# Side-chain replacements in a minibinder against a PAP2 family phosphatase

The target, a PAP2 family phosphatase protein from Bacteroidota: MIFYFKSGLKLHFSKYFLVLFTIFSLSCFGQNFDIMLLKKINLNRNENLDASFNLITNATTPVCLATPLVIYTIGFLKNNKELKEKGIFIGETVLISSILTTALKMTIKRKRPYENYPEIENLSTVGSYSFPSGHTSLTFATATALSISFPKWYVIVPSYTFASAVGYSRMHLGVHYPSDVLFGAILGSSSAFLTIKLNKWLNPERQKTKK

The starting design, a 77-residue minibinder: QKKRLKTISEEENKEEMKKKMKKSFKITAKLLKLLAKIIKKLKKNGGDDDDAKKAALILLLLALFNVFTPFFDVIVV

The binder's second helix lies across a largely hydrophobic helical face of the target that includes P62, L65, A66, L69, F76 and L77, and ends near target S98, H135 and L138. Its N-terminal loop and first helix meet the target loop running from E121 to V126. All structures and binding outcomes here are computed, with none measured in an experiment.

## R4→I

Binder R4, in the N-terminal loop, has no steady contact with the target. Following R4→I, the binder is predicted to bind less tightly, so the starting design remains the working design. The candidate has no reliable pose, and the contacts offer no explanation.

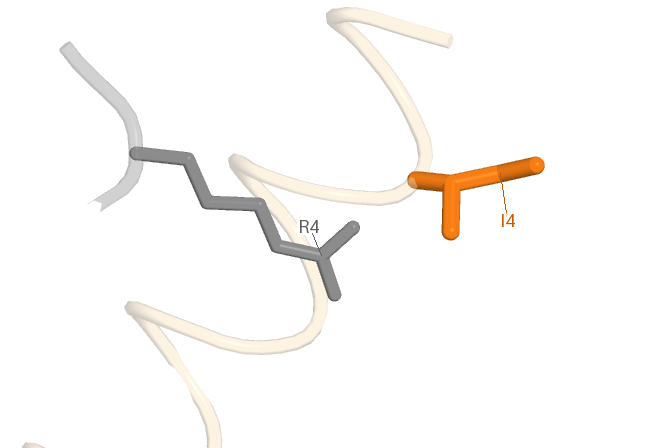
R4→I laid onto the earlier pose, with the old side chain gray and the new one orange; target residues, blue in these close-ups, are too distant to appear. In every panel, a dashed line is a polar contact in that particular model; only those that persist from model to model count as bonds in the text.

## F68→L/V76→I

In the binder's second helix, F68 grazes target L65 and V76 rests on target S98. The F68→L/V76→I variant brings no predicted gain or loss and is set aside. L68 remains peripheral, while I76 keeps S98 and adds target G134. Both replacements preserve hydrophobic character, which may be why the pair is tolerated.

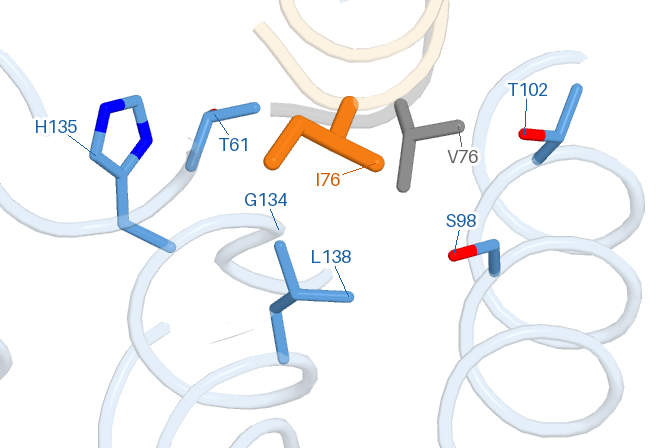
V76→I with target T61, S98, T102, G134, H135 and L138.

## L57→W/V76→Q

Binder L57, also in the second helix, packs against target F76, and binder V76 against target S98. In comparison to the working design, the binder carrying L57→W/V76→Q shows a predicted loss of affinity and is dropped. It cannot be placed confidently on the target. The bulky indole might fit poorly, or the polar glutamine might be costly to bury, but the two effects cannot be separated.

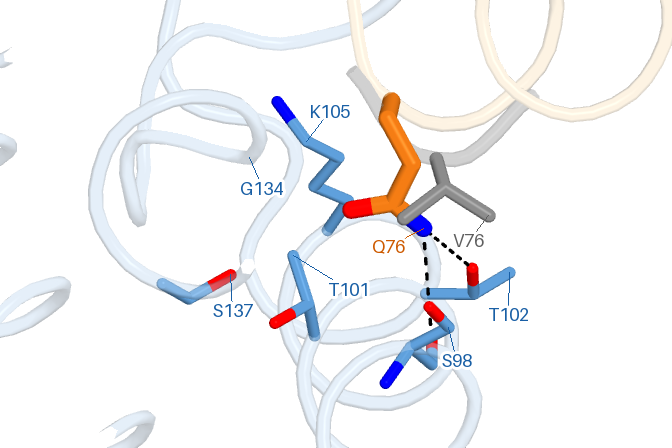
V76→Q with target S98, T101, T102, K105, G134 and S137.

## F72→Y/V77→S

Binder F72 sits among target T61, L65, S98 and L138, while the terminal V77 leans on target H135. Following F72→Y/V77→S, the binder is expected to bind more tightly, and this candidate becomes the working design.

Binder Y72 packs against target T61, G134 and L138 and hydrogen-bonds to the G134 backbone. The backbones of binder I75, V76 and S77 gain hydrogen bonds to target S128, K105 and R112, respectively, and V76 trades target S98 for T101. The pair probably helps the C-terminus settle among polar partners, though neither replacement can be credited alone.

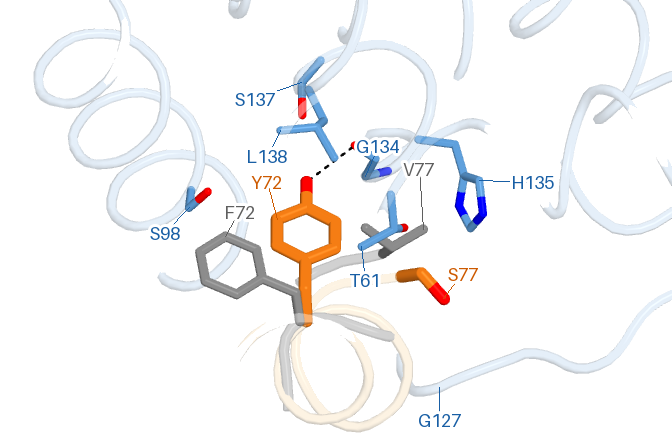
F72→Y/V77→S with target T61, S98, G127, G134, H135, S137 and L138.

## E16→S/F65→L

Binder E16, in the first helix, lies against target T125, and binder F65, in the second, covers target P62, L65, A66 and L69. The E16→S/F65→L variant is a drop, with weaker predicted binding. S16 hardly reaches T125, and the new leucine retains only target L65 and A66. Binder Y72 also loses its hydrogen bond to target G134. Reduced coverage by either smaller side chain could be responsible.

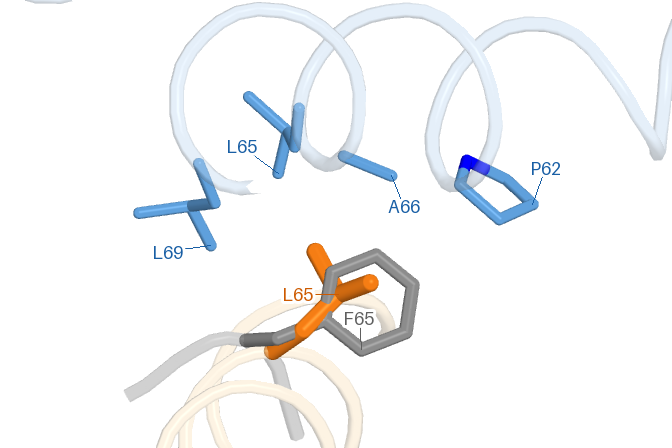
F65→L with target P62, L65, A66 and L69.

## I8→L

Binder I8 forms a backbone-to-backbone hydrogen bond with target N122 and packs against L123 and S124. Compared with the working design, the binder carrying I8→L shows a loss of modelled affinity and is not kept. Leucine preserves the hydrogen bond but exchanges L123 for T125. Farther away, binder Y72 switches its hydrogen bond from target G134 to S98. Isoleucine's β-branching may better support the extended backbone that pairs with this target loop.

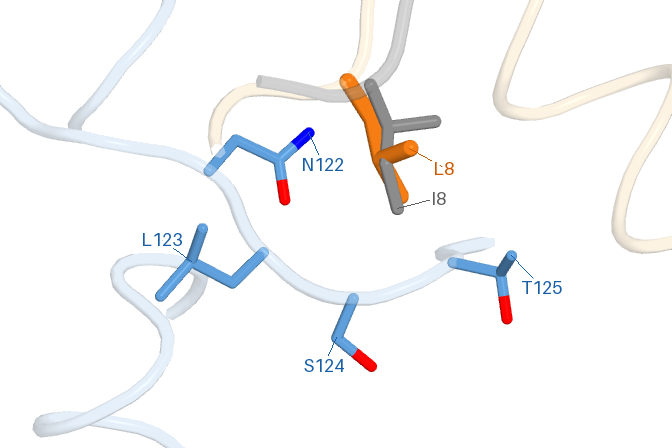
I8→L with target N122, L123, S124 and T125.

## K20→R

Binder K20, in the first helix, only brushes target T125. Following K20→R, the binder is predicted to bind more tightly, and the replacement joins the working design. Arginine makes equally little contact. Elsewhere, binder I8 picks up target T125 and binder L57 picks up target Y72, while binder M17 loses target V126. Any benefit may be indirect, through how the binder sits.

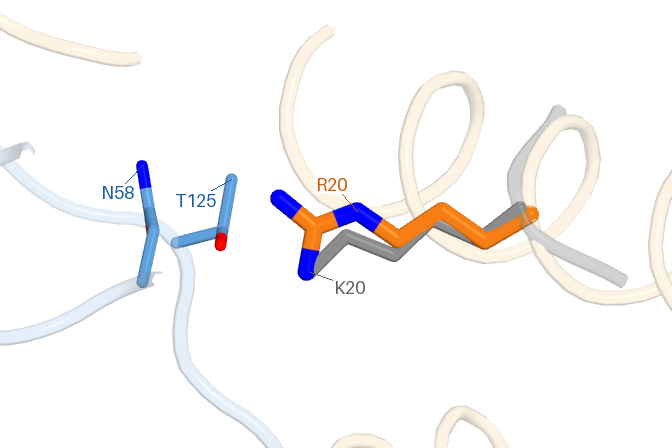
K20→R with target N58 and T125.

## R4→I with R20 present

Binder R4 still has no steady partner on the target. The R4→I variant is predicted to bind worse in this background too, and is dropped. Isoleucine finds no partner either, while the new contacts of binder I8 and L57 disappear, as does the hydrogen bond from binder Y72 to target G134. An exposed position may simply suit a charged side chain better than a hydrophobic one.

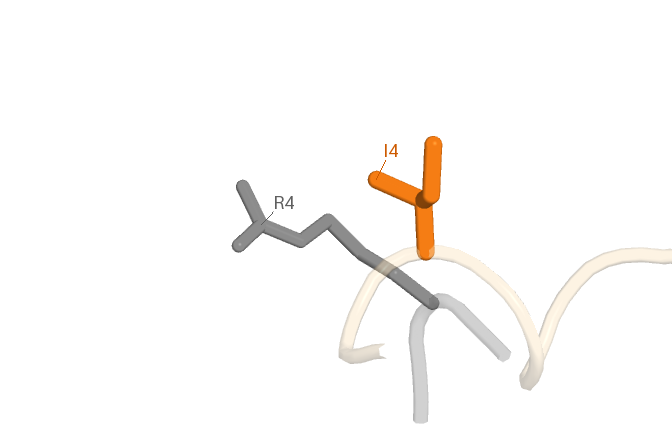
R4→I, with no target residue near enough to be drawn.

## F65→Y

Binder F65 occupies the nonpolar patch formed by target P62, L65, A66 and L69. Relative to the working design, the binder carrying F65→Y shows lower computed affinity, so phenylalanine stays. Tyrosine keeps those neighbours and adds a hydrogen bond to the target P62 backbone, but binder Y72 again switches from target G134 to S98. The added bond may not repay the cost of burying a hydroxyl and disturbing other contacts.

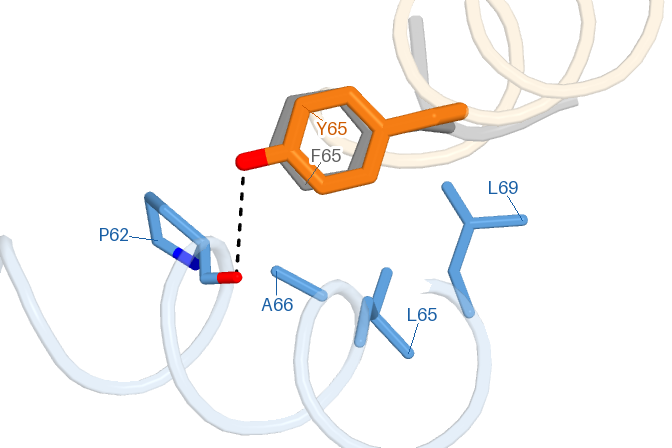
F65→Y with target P62, L65, A66 and L69.

## L57→R

Binder L57 now packs against two target aromatics, Y72 and F76. Following L57→R, the binder is expected to bind far less tightly, and the candidate is discarded. Arginine retains only F76, and at the C-terminus binder S77 loses a hydrogen bond to target H135. A flexible, charged side chain is probably a poor substitute for compact hydrophobic packing against these rings.

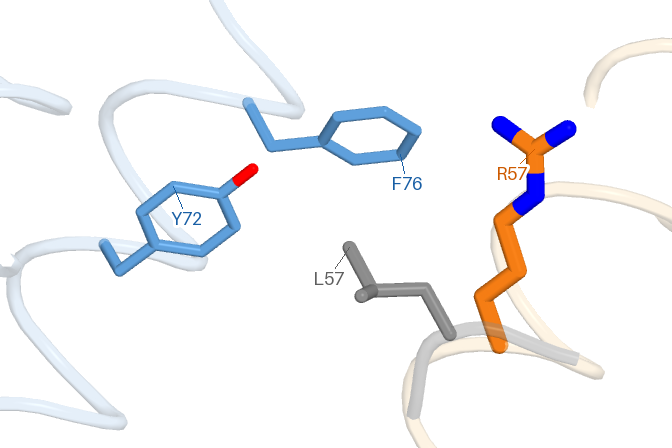
L57→R with target Y72 and F76.

## R20→V/L57→A

Binder R20 skims target T125, while binder L57 lies against target Y72 and F76. The R20→V/L57→A variant is a drop, with much weaker predicted binding. Neither new residue keeps a steady target contact. Alanine is presumably too short to reach the aromatic patch, although removing the arginine may account for some of the loss.

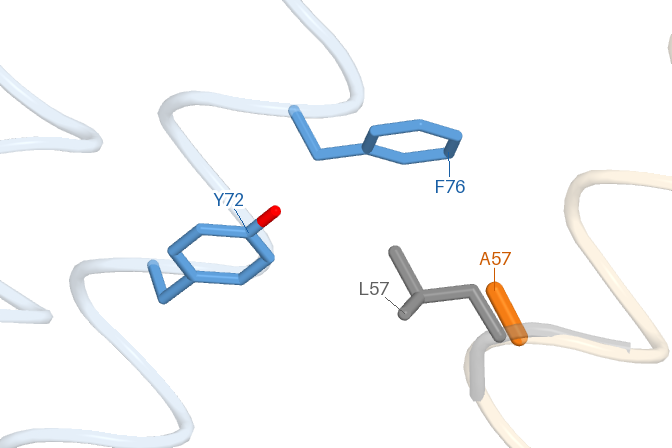
L57→A with target Y72 and F76.

## E16→P/V76→L

Binder E16 contacts target T125. Binder V76 packs on target T101 and hydrogen-bonds through its backbone to K105. Against the working design, the binder carrying E16→P/V76→L shows a large predicted loss of affinity and is rejected.

L76 reaches target S98, T101, G134 and L138 but lacks the K105 bond. P16 has no stable contact, and binder I8 loses its backbone pairing with target N122. Proline may distort the first helix and dislodge the preceding loop, though the leucine could also contribute.

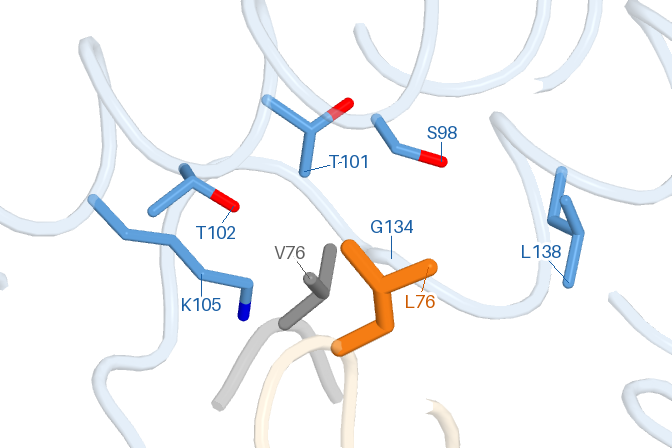
V76→L with target S98, T101, T102, K105, G134 and L138.

## K54→E/Y72→K

Binder K54, in the second helix, rests on target L77. Binder Y72 fits among target T61, S98, G134 and L138, with its hydrogen bond to the G134 backbone. Following K54→E/Y72→K, the binder is predicted to bind far less tightly, so both original residues stay. No dependable pose emerges. Putting a charge where an aromatic ring was packed is a plausible cause, but the charge reversal at binder position 54 may matter too.

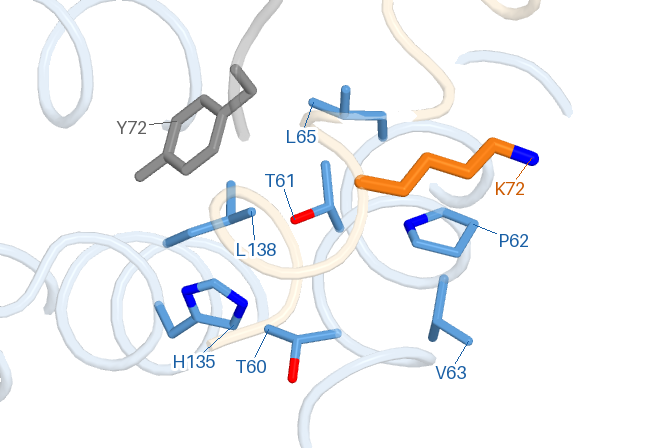
Y72→K laid onto the earlier pose, with target T61, P62, L65, H135 and L138 among the residues drawn.

## V74→A

Binder V74, late in the second helix, has only glancing contact with target G127 and S128. The V74→A variant gives no gain and no loss in predicted binding, and valine is retained. Alanine grazes the same residues, suggesting that valine's extra methyl groups add little.

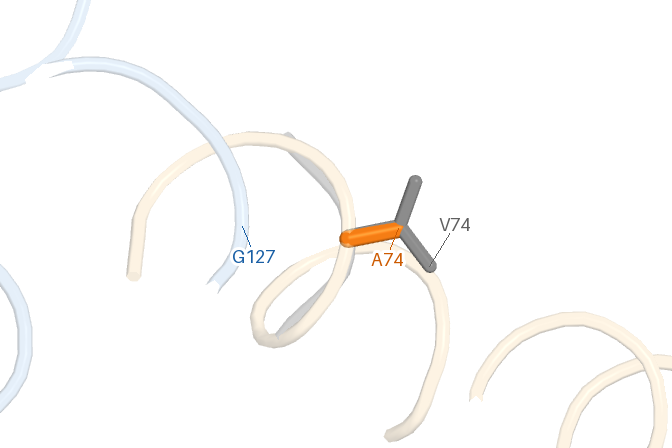
V74→A with target G127.

## K6→H

Binder K6, in the N-terminal loop, lies near target R45 and forms a salt bridge with E47 in the starting design, but now only brushes N122 and L123. In comparison to the working design, the binder carrying K6→H shows a predicted gain in affinity and is carried forward. Histidine touches the same two residues just as lightly, so the contacts do not explain the gain.

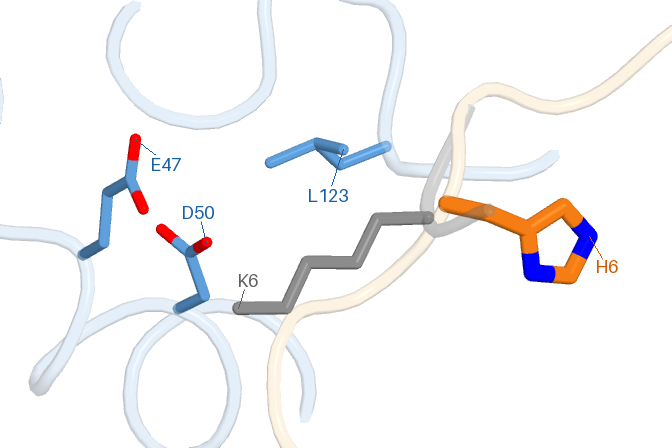
K6→H with target E47, D50 and L123.

## L5→T

Binder L5, in the same loop, packs against target D50 and N54. Following L5→T, the binder is expected to bind about as tightly as the working design, which keeps leucine. Threonine gives up that packing for faint contacts with target E47, E121 and L123. Leucine's contact with this polar surface apparently contributes little.

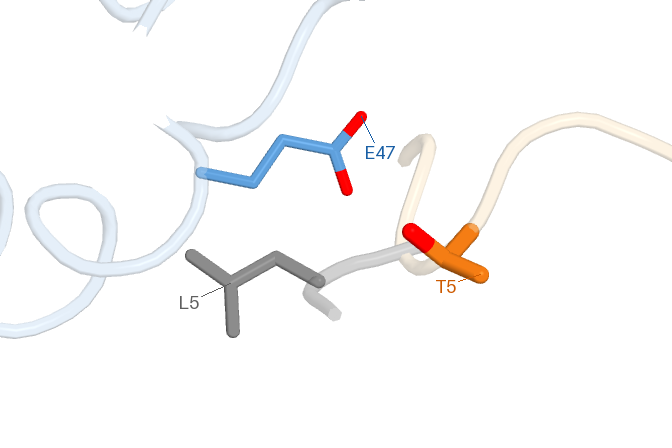
L5→T with target E47, the old binder laid onto the new pose.

## R20→K

Binder R20 lies at the fringe of target N58 and T125. The R20→K variant is a drop, predicted to bind worse. Lysine grazes only T125, and binder M17 regains target V126. Both directions of this exchange favor arginine, so positive charge alone seems insufficient. Its longer reach may help, though the contacts are too faint to establish that.

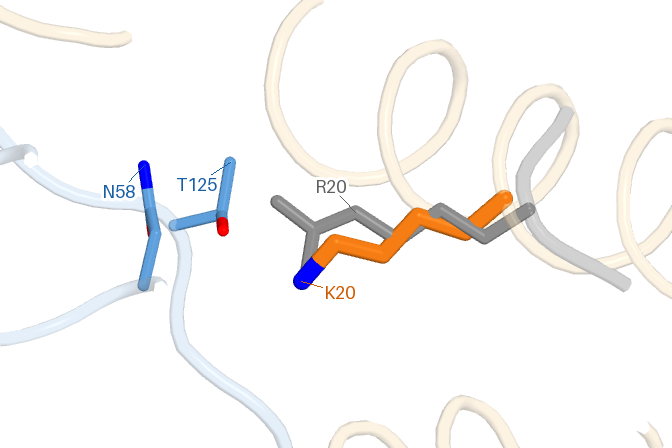
R20→K with target N58 and T125.

## L61→M/F68→A

In the binder's second helix, L61 lightly touches target L69, Y72 and T73, and F68 grazes target L65. Compared with the working design, the binder carrying L61→M/F68→A shows a gain in computed affinity and takes its place.

M61 packs against target L69, while A68 stays marginal. Binder L57 gains target T73, and binder F65 loses target L65. Flexible methionine may fit this surface better, or removing the large ring may let the helix settle. Neither replacement is tested alone.

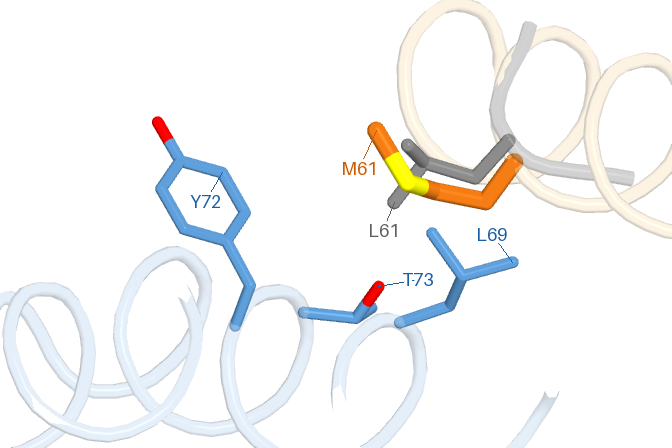
L61→M with target L69, Y72 and T73.

## The resulting design

The best design overall carries K6→H/K20→R/L61→M/F68→A/F72→Y/V77→S. Its interface is modelled with confidence, and its predicted binding is far better than that of the starting design.

Its sequence: QKKRLHTISEEENKEEMKKRMKKSFKITAKLLKLLAKIIKKLKKNGGDDDDAKKAALILLMLALFNVATPFYDVIVS

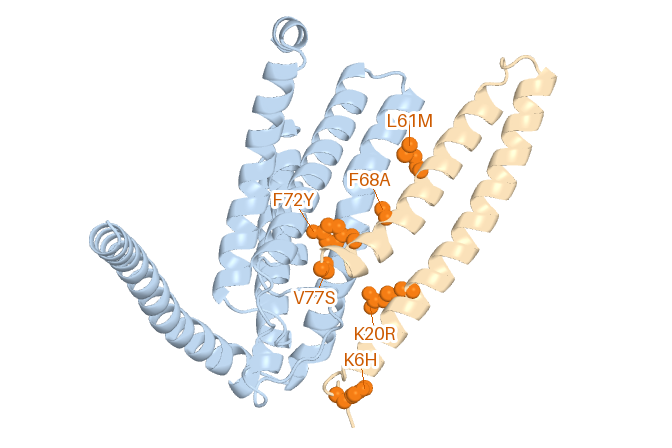
The final complex, with the target pale blue, the binder pale orange and side chains that differ from the start as orange spheres.

## What this target wants from a binder

Along the target's helical face, the predictions favor hydrophobic side chains of matching size: binder L57 against target T73 and F76, M61 against target L69, and F65 against target P62 and A66. At the C-terminus they favor Y72 together with S77, which hydrogen-bond to the target G134 backbone and to R112 and H135, respectively. Binder T69 and D73 contact target T61 nearby, but their preferences are untested.

Against the target loop, the predictions favor I8, whose backbone pairs with N122. They also prefer R4, H6 and R20 in the binder, despite little or no direct contact. Binder positions 5, 68 and 74 appear to tolerate smaller residues.

The predictions argue against arginine at binder position 57 and tyrosine at 65. On the less certain evidence of paired replacements, they also disfavor alanine or tryptophan at 57, leucine at 65, lysine at 72 and proline in the first helix. A new local contact is best judged alongside the whole interface, since several candidates add one while losing others and end up with weaker predicted binding.